Designing a nanobody against a helix-turn-helix protein

The target is a helix-turn-helix family protein from Pseudomonadota, or possibly one domain of it.

Target sequence: MLIKQFGLAVRQLREGRGWSQERLAEAADLNRSFIGEIERGVATPSLLTIEKLAGALGIGLAGLMERCELALAE

Starting nanobody, numbered sequentially along its chain: EVQLVESGGGLVQPGGSLRLSCAASGGTIGNDDIGWFRQAPGKEREFVAAIFPRLRFTAYADSVKGRFTISADNSKNTAYLQMNSLKPEDTAVYYCAKILPGSKYDWGQGTLVTVSS

Computed backbone of the complex, before any changes:
């Protein structure tokens, strides 16, 4: 499911930076508990939320979506 | 458990280059996510760069973008950090880490990089 794939990609990118969920939330200007829900695949992020996450993780919006596809293939 | 050993640190002048190596033993780095981090005296360990082979992506801290390049060579079971245009503020102990699920990390012992005239 795309929502779970997205959450996994976000988590992998965040963990690769050595960041806590709080650190990512601060960088993306989002609520920490919302980051947790996104990573677990239980929240559906808006396009704006996805853009904020992509920016904080240093990847383009299109790039983040492409990475979601690769996470599934594994 | 994989053991990671960093090497390649040393003293270099501003504007110089160094290549750090992160050699793995007791297992392979394979498609594992590998990161480079650094810790300057009196500061917390900070992210420098990471490679995500399964995502075909590399990430960099803003302070090093355009100057540092992370790579991996599975045939040598080694990850690398190429550091160009070094600045005094890059002075730190550099650590590589295998990034594990659940915000867990297998850390190397570190290699000192000193950028000074």
């Amino acid at each position: 499911m795309l929502i779970k794939q997205f959450g996994l990609a976000v988590r992998q990118l965040r963990e690769g930076r050595g960041w806590s969920q709080e650190r990512l939330a601060e960088a993306a200007d989002l609520n920490r508990s919302f980051i947790g829900e996104i990573e677990r695949g239980v929240a559906t992020p808006s396009l704006l939320t996805i853009e904020k996450l992509a920016g904080a993780l240093g990847i383009g919006l299109a790039g983040l979506m492409e990475r979601c596809e690769l996470a599934l293939a594994e | 458990e994989v053991q990671l050993v960093e090497s390649g640190g040393g003293l270099v002048q501003p504007g110089g280059s160094l290549r750090l190596s992160c050699a793995a033993s007791g297992g392979t780095i394979g498609n594992d996510d590998i990161g480079w981090f650094r810790q300057a005296p009196g500061k917390e360990r900070e992210f420098v760069a990471a490679i995500f082979p399964r995502l075909r992506f590399t990430a960099y801290a803003d302070s090093v973008k355009g100057r540092f390049t992370i790579s991996a060579d599975n045939s040598k079971n080694t990850a690398y950090l190429q550091m160009n245009s070094l600045k005094p503020e890059d002075t730190a102990v550099y650590y590589c880490a295998k990034i594990l699920p659940g915000s867990k990390y297998d850390w190397g012992q570190g290699t000192l990089v000193t950028v000074s005239s």

The structures are computed rather than measured, and every verdict on binding is a prediction drawn from the modelled interface.

1. The binder's S103, in CDR3, hydrogen-bonds to the target's R14 and E15. Is S103N predicted to help or hurt the interaction? Hurt. The candidate cannot be placed reliably on the target. Asparagine is also polar, but its longer side chain may miss the bonding geometry that serine's hydroxyl achieves. The starting design remains the current lead.

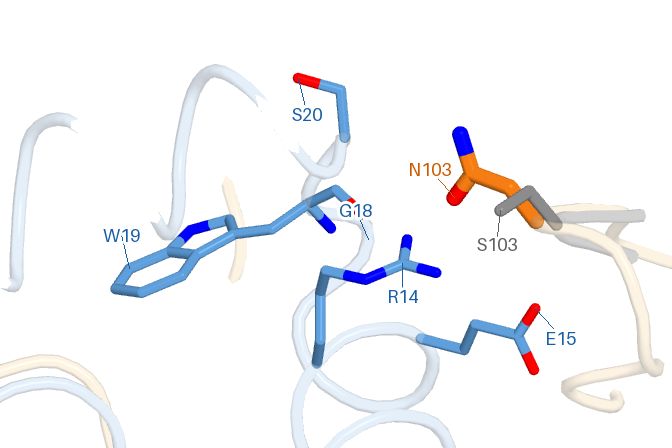
S103N laid onto the earlier pose near target R14 and E15, with the old side chain gray, the new one orange and the target's residues blue. Each close-up shows one of several predicted models, with close polar atoms joined by dashes; the discussion ignores those that don't recur across predictions.

2. In CDR2, the binder's F52 lies against Q12, L13 and G16 on a target helix. Should we expect tighter or looser binding after F52V? Looser. No dependable binding arrangement emerges. Valine is hydrophobic too, but probably too short to cover the same stretch of helix, so F52 stays.

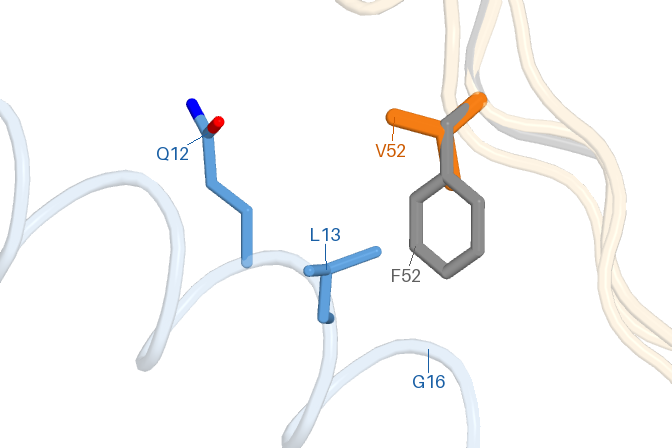
F52V laid onto the earlier pose beside target Q12, L13 and G16.

3. The binder's A50, also in CDR2, rests on the target's G16. Does A50R raise, lower or preserve predicted binding? It lowers it, and the candidate's position becomes uncertain. Alanine facing glycine lets two proteins approach very closely, which likely leaves no room for a long, charged arginine. The swap is dropped.

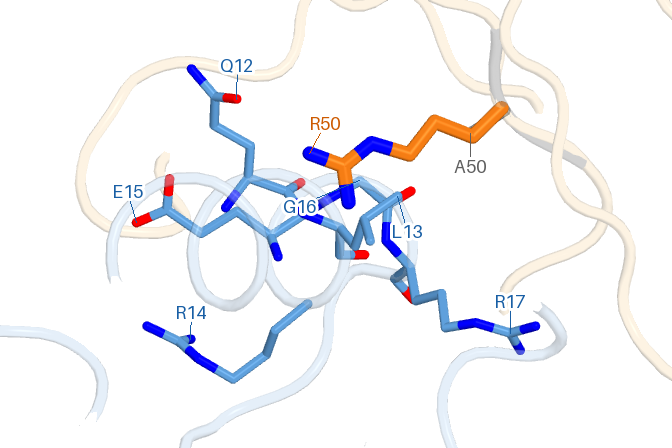
A50R laid onto the earlier pose beside target residues Q12 to R17.

4. The binder's P101, in CDR3, only grazes the target's E15. How does P101I change predicted affinity? It probably lowers it. The complex can no longer be modelled with confidence. So light a contact hardly explains this, but proline restricts the backbone and may hold the neighbouring binder residues in position. P101 is kept.

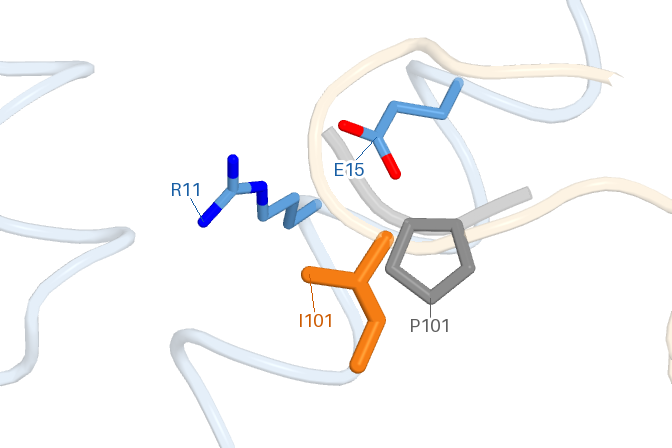
P101I with target R11 and E15.

5. The binder's D33, in CDR1, makes no consistent contact with the target. Is the binder expected to bind better or worse after D33N? Better. N33 hydrogen-bonds to the target's Q12, and the binder's L55 now touches Q12 as well. Asparagine keeps aspartate's size, sheds its charge and can donate hydrogen bonds as well as accept them, which plausibly suits a glutamine partner. This candidate becomes the current lead.

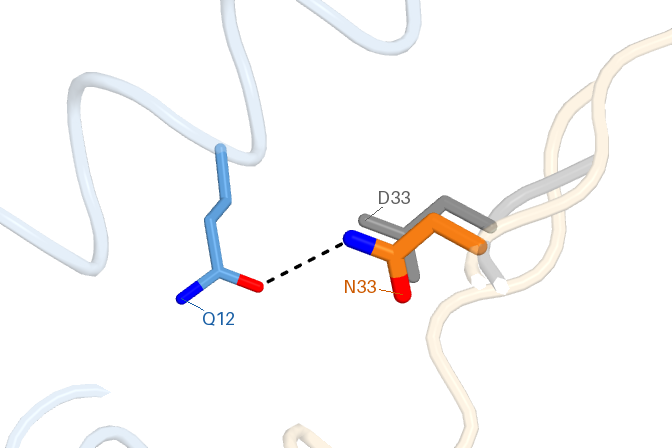
D33N with target Q12.

6. In CDR2, the binder's L55 nestles among the target's Q12, L13, R67 and A71, and makes a backbone hydrogen bond to R67. Does L55K leave the target more firmly bound than the current lead does? No, the predicted hold is far weaker, with no trustworthy placement. Lysine would bring a positive charge into a partly hydrophobic patch beside the target's positive R67, a likely mismatch. L55 stays.

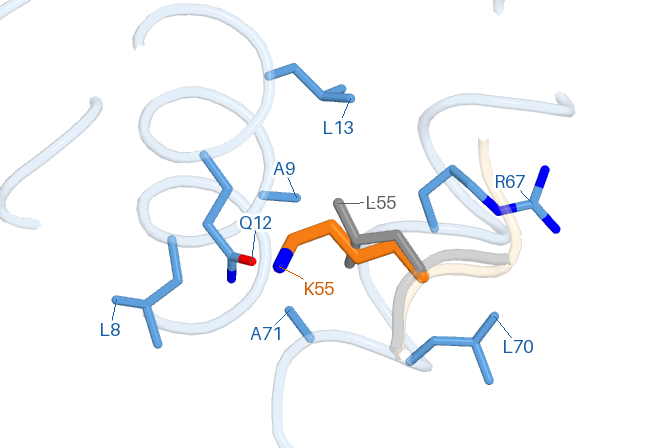
L55K laid onto the earlier pose among target Q12, L13, R67, L70 and A71.

7. The binder's R56, next along CDR2, leans on the target's L70. Would R56G help or hurt the modelled interaction? Hurt, and badly. The candidate finds no convincing position on the target. Glycine removes the side chain that could lie along the leucine and may also loosen the loop; either effect could be responsible. The swap is set aside.

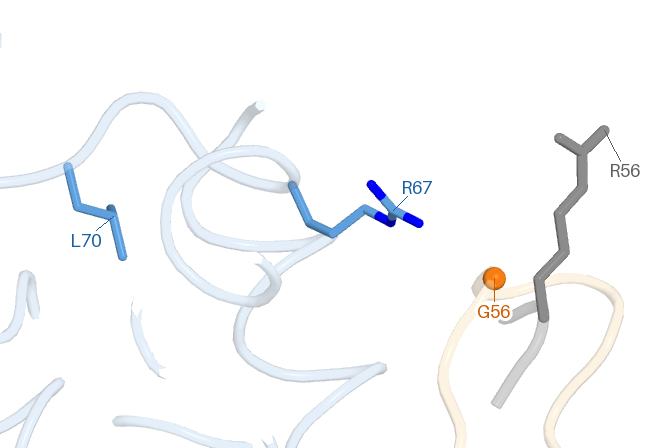
R56G with target R67 and L70.

8. In the current lead, the binder's S103 hydrogen-bonds to the target's E15 through both side-chain and backbone interactions. Is predicted binding tighter or looser after S103G? Much looser, and the binding arrangement is unresolved. Glycine has no hydroxyl and makes the backbone more flexible. Taken with S103N, this suggests that the position needs a side chain both small and polar, so serine remains.

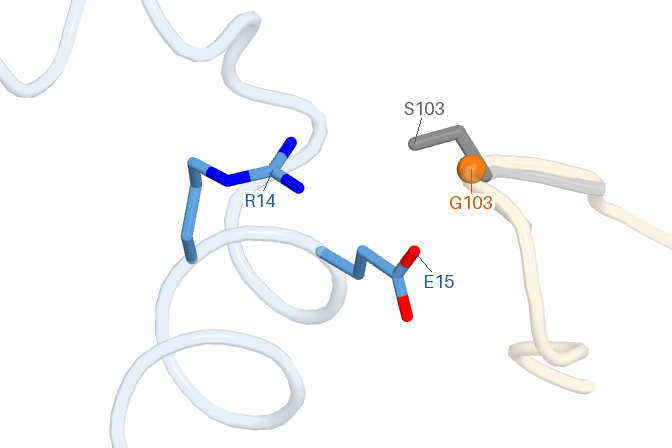
S103G laid onto the earlier pose near target R14 and E15.

9. The binder's G102, in CDR3, makes a backbone hydrogen bond to the target's E15. Is G102W expected to raise, lower or preserve binding? It lowers it sharply, leaving no reliable model of the complex. Tryptophan may crowd this close approach, or it may disfavor a backbone turn that glycine adopts easily. G102 is retained.

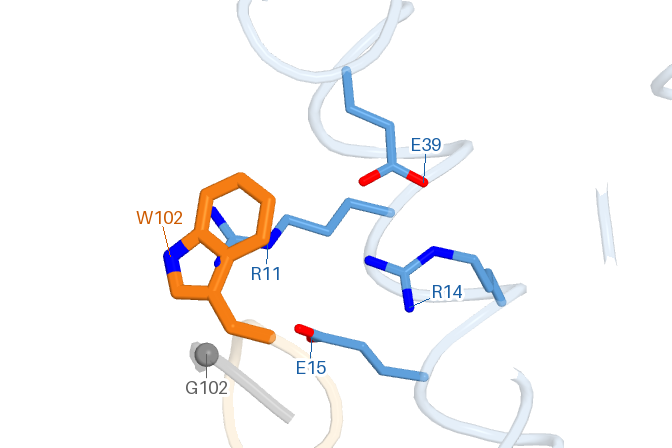
G102W laid onto the earlier pose near target R11, R14, E15 and E39.

10. The binder's R54, in CDR2, reaches the end of the target chain, touching E74 and hydrogen-bonding to the backbone of A73. How does R54I change the expected affinity? It probably raises it. I54 gives up those contacts and meets the target's L72. A compact hydrophobic pairing may be worth more than polar contacts with a potentially mobile chain end, though the contacts alone do not settle this. The current lead now carries D33N + R54I.

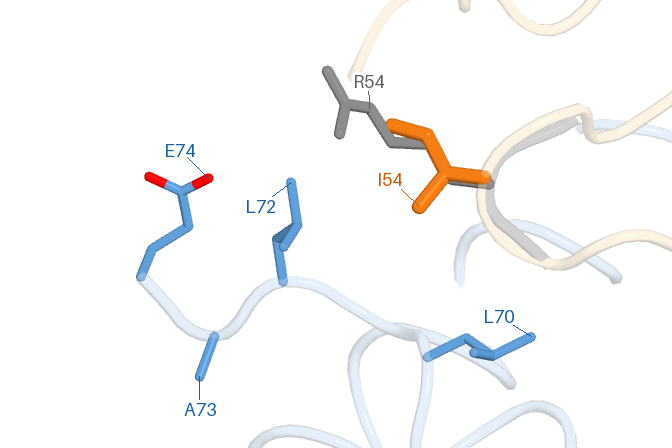
R54I with target L70, L72, A73 and E74.

11. The binder's Y105, in CDR3, hydrogen-bonds to the backbone of the target's E15. Would the binder be predicted to bind better or worse after Y105W? Far worse, with its position on the target left in doubt. Tryptophan is aromatic too, but it is bulkier and lacks the hydroxyl that probably makes this bond. The tyrosine stays.

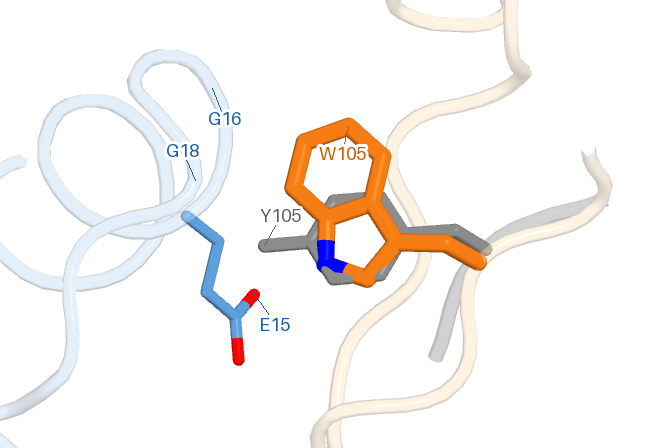
Y105W laid onto the earlier pose near target E15, G16 and G18.

12. In CDR2, the binder's F57 sits against the target's L13, I59 and R67. Does F57Y give a firmer predicted hold than the current lead has? Yes, a firmer one. Y57 touches the same residues, so the contacts do not explain the gain. The ring is preserved, and its added hydroxyl may suit a hydrophobic patch bordered by arginine, although no new hydrogen bond appears. The current lead becomes D33N + R54I + F57Y.

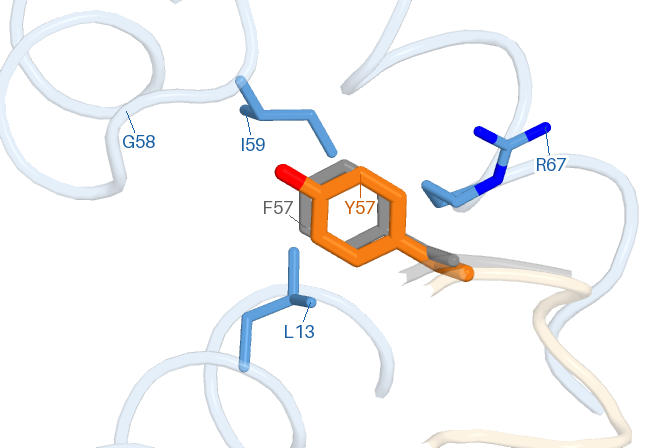
F57Y with target L13, G58, I59 and R67.

13. The binder's Y57 now occupies that site among the target's L13, I59 and R67. Is Y57Q expected to help or hurt the interaction? Hurt, by a wide margin. Q57 merely brushes the target's L13, I59, G63 and L64. The binder's L55 picks up the target's A9 but loses A71 and the backbone bond to R67, while the binder's A50 parts from the target's G16. A flexible polar side chain seems unable to seat CDR2 as a ring does. Y57 is kept.

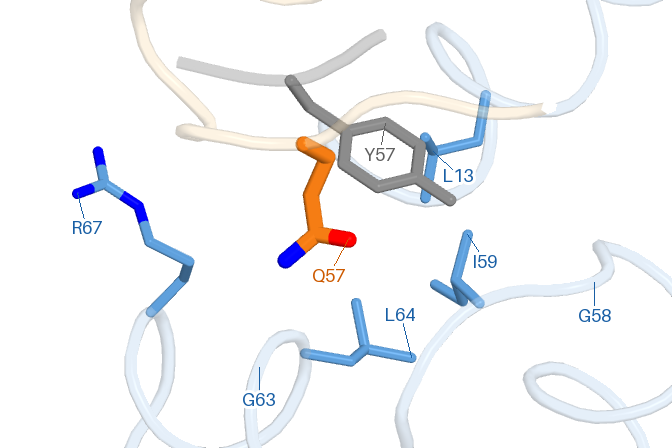
Y57Q with target L13, I59, G63, L64 and R67.

14. The binder's I99, in CDR3, lies over the target's E15 and G16. Does the prediction point to tighter or looser binding after I99L? Looser. L99 touches the same residues, but the backbone hydrogen bond between the binder's G102 and the target's E15 disappears. Moving the side chain's branch point may shift the loop enough to break it. The current lead keeps I99.

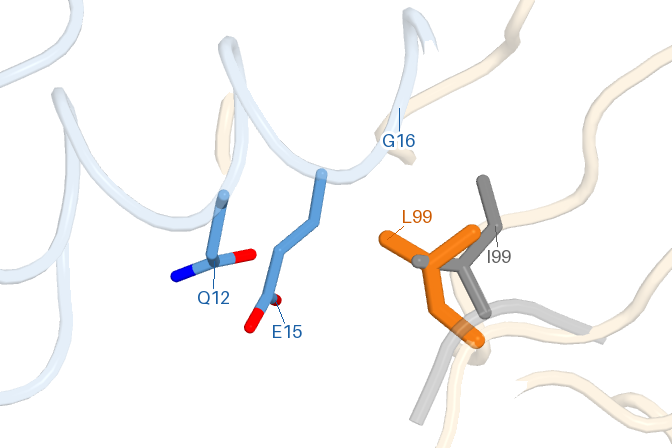
I99L with target Q12, E15 and G16.

15. The binder's N33, in CDR1, hydrogen-bonds to the target's Q12. Does N33Y raise, lower or preserve computed binding? It lowers it greatly, and no credible placement results. Tyrosine can form hydrogen bonds, but its hydroxyl sits at the far end of a large ring. Of the residues tried here, the small neutral amide seems best matched to Q12, and it remains.

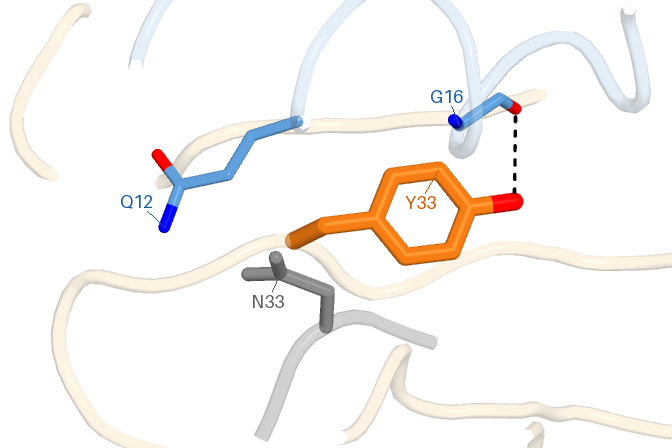
N33Y with target Q12 and G16.

16. In CDR2, the binder's F52 still spans the target's Q12, L13 and G16. What does F52L do to predicted affinity? It probably lowers it a great deal. L52 keeps the target's L13 and G16 but loses Q12. The binder's N33 also loses its bond to Q12, and framework residue F37 leaves the target's R17 and G18. New hydrogen bonds, from binder R56 to target R67 and binder Y57 to target R17, do not compensate. As with valine, a smaller hydrophobic side chain seems unable to replace the broad ring, so F52 stays.

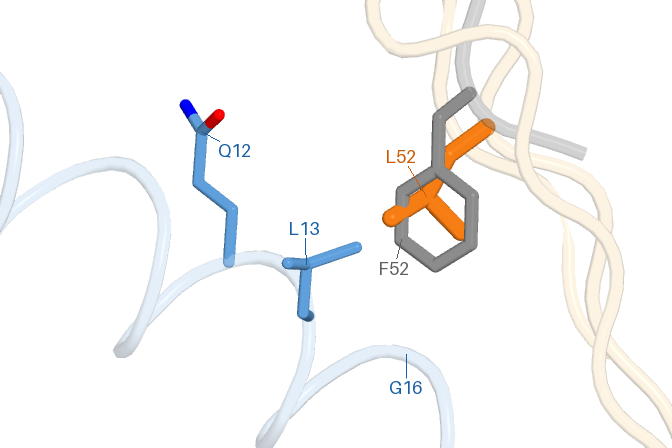
F52L with target Q12, L13 and G16.

17. The binder's Y57, in CDR2, rests against the target's L13, I59 and R67. Should the modelled binder bind better or worse after Y57V? Much worse. V57 still meets the target's L13 and I59 but no longer reaches R67. The binder's L55 trades the target's A71 for A9, and binder A50 and R56 lose target G16 and L70, respectively. With glutamine and valine both faring poorly, the site appears to need an aromatic ring. The swap is discarded.

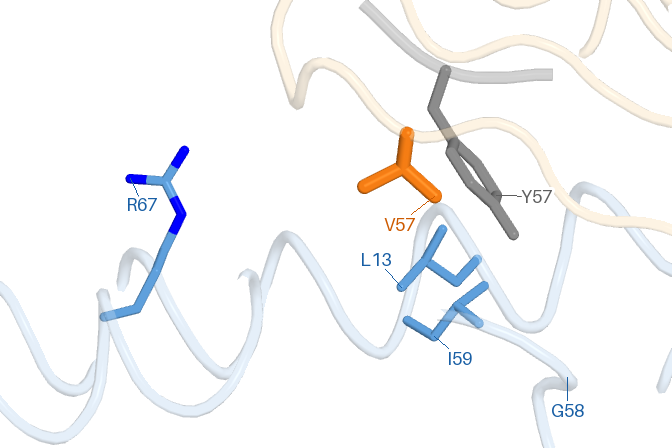
Y57V with target L13, G58, I59 and R67.

The best design overall carries D33N + R54I + F57Y. It is predicted to bind far better than the starting nanobody, and its interface is modelled with moderate confidence.

Final sequence: EVQLVESGGGLVQPGGSLRLSCAASGGTIGNDNIGWFRQAPGKEREFVAAIFPILRYTAYADSVKGRFTISADNSKNTAYLQMNSLKPEDTAVYYCAKILPGSKYDWGQGTLVTVSS

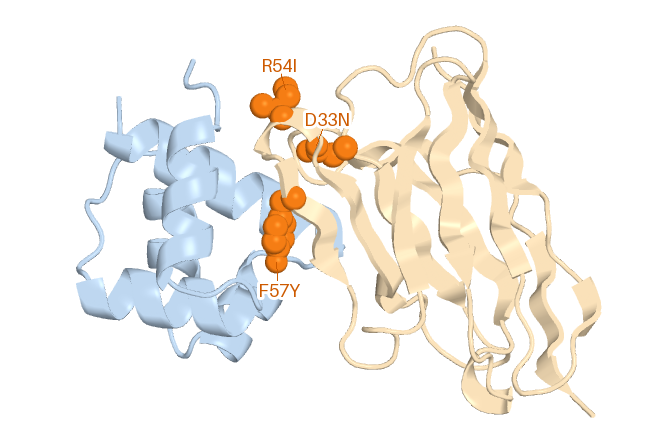
The whole final complex, with the target pale blue, the binder pale orange and the D33N, R54I and F57Y side chains as orange spheres.

What does this target want from a binder? The predictions favor a close fit along its helix from Q12 to R17. On the binder, that means a small residue at 50 facing the target's G16, phenylalanine at 52 across the helix, and asparagine at 33 to bond with the target's Q12. The binder's framework residues F37 and F47 cover the end of this helix, though neither is varied here.

Around the target's L13, I59, R67 and L70, the predictions favor the binder's leucine at 55, arginine over glycine at 56, and an aromatic ring at 57, preferably tyrosine. Isoleucine is preferred to arginine at binder position 54, although its contact with the target's L72 is not evident in the final model. At the target's E15, they favor the existing CDR3: I99 for shape, P101 probably for stiffness, and G102, S103 and Y105 for hydrogen bonds.

The predictions argue against bulky side chains at binder positions 33, 50 and 102, a positive charge at 55, and the loss of the ring at 52 or 57. Even swaps as mild as I99L and S103N are expected to weaken binding, so chemical similarity alone is a poor guide where the fit is this close.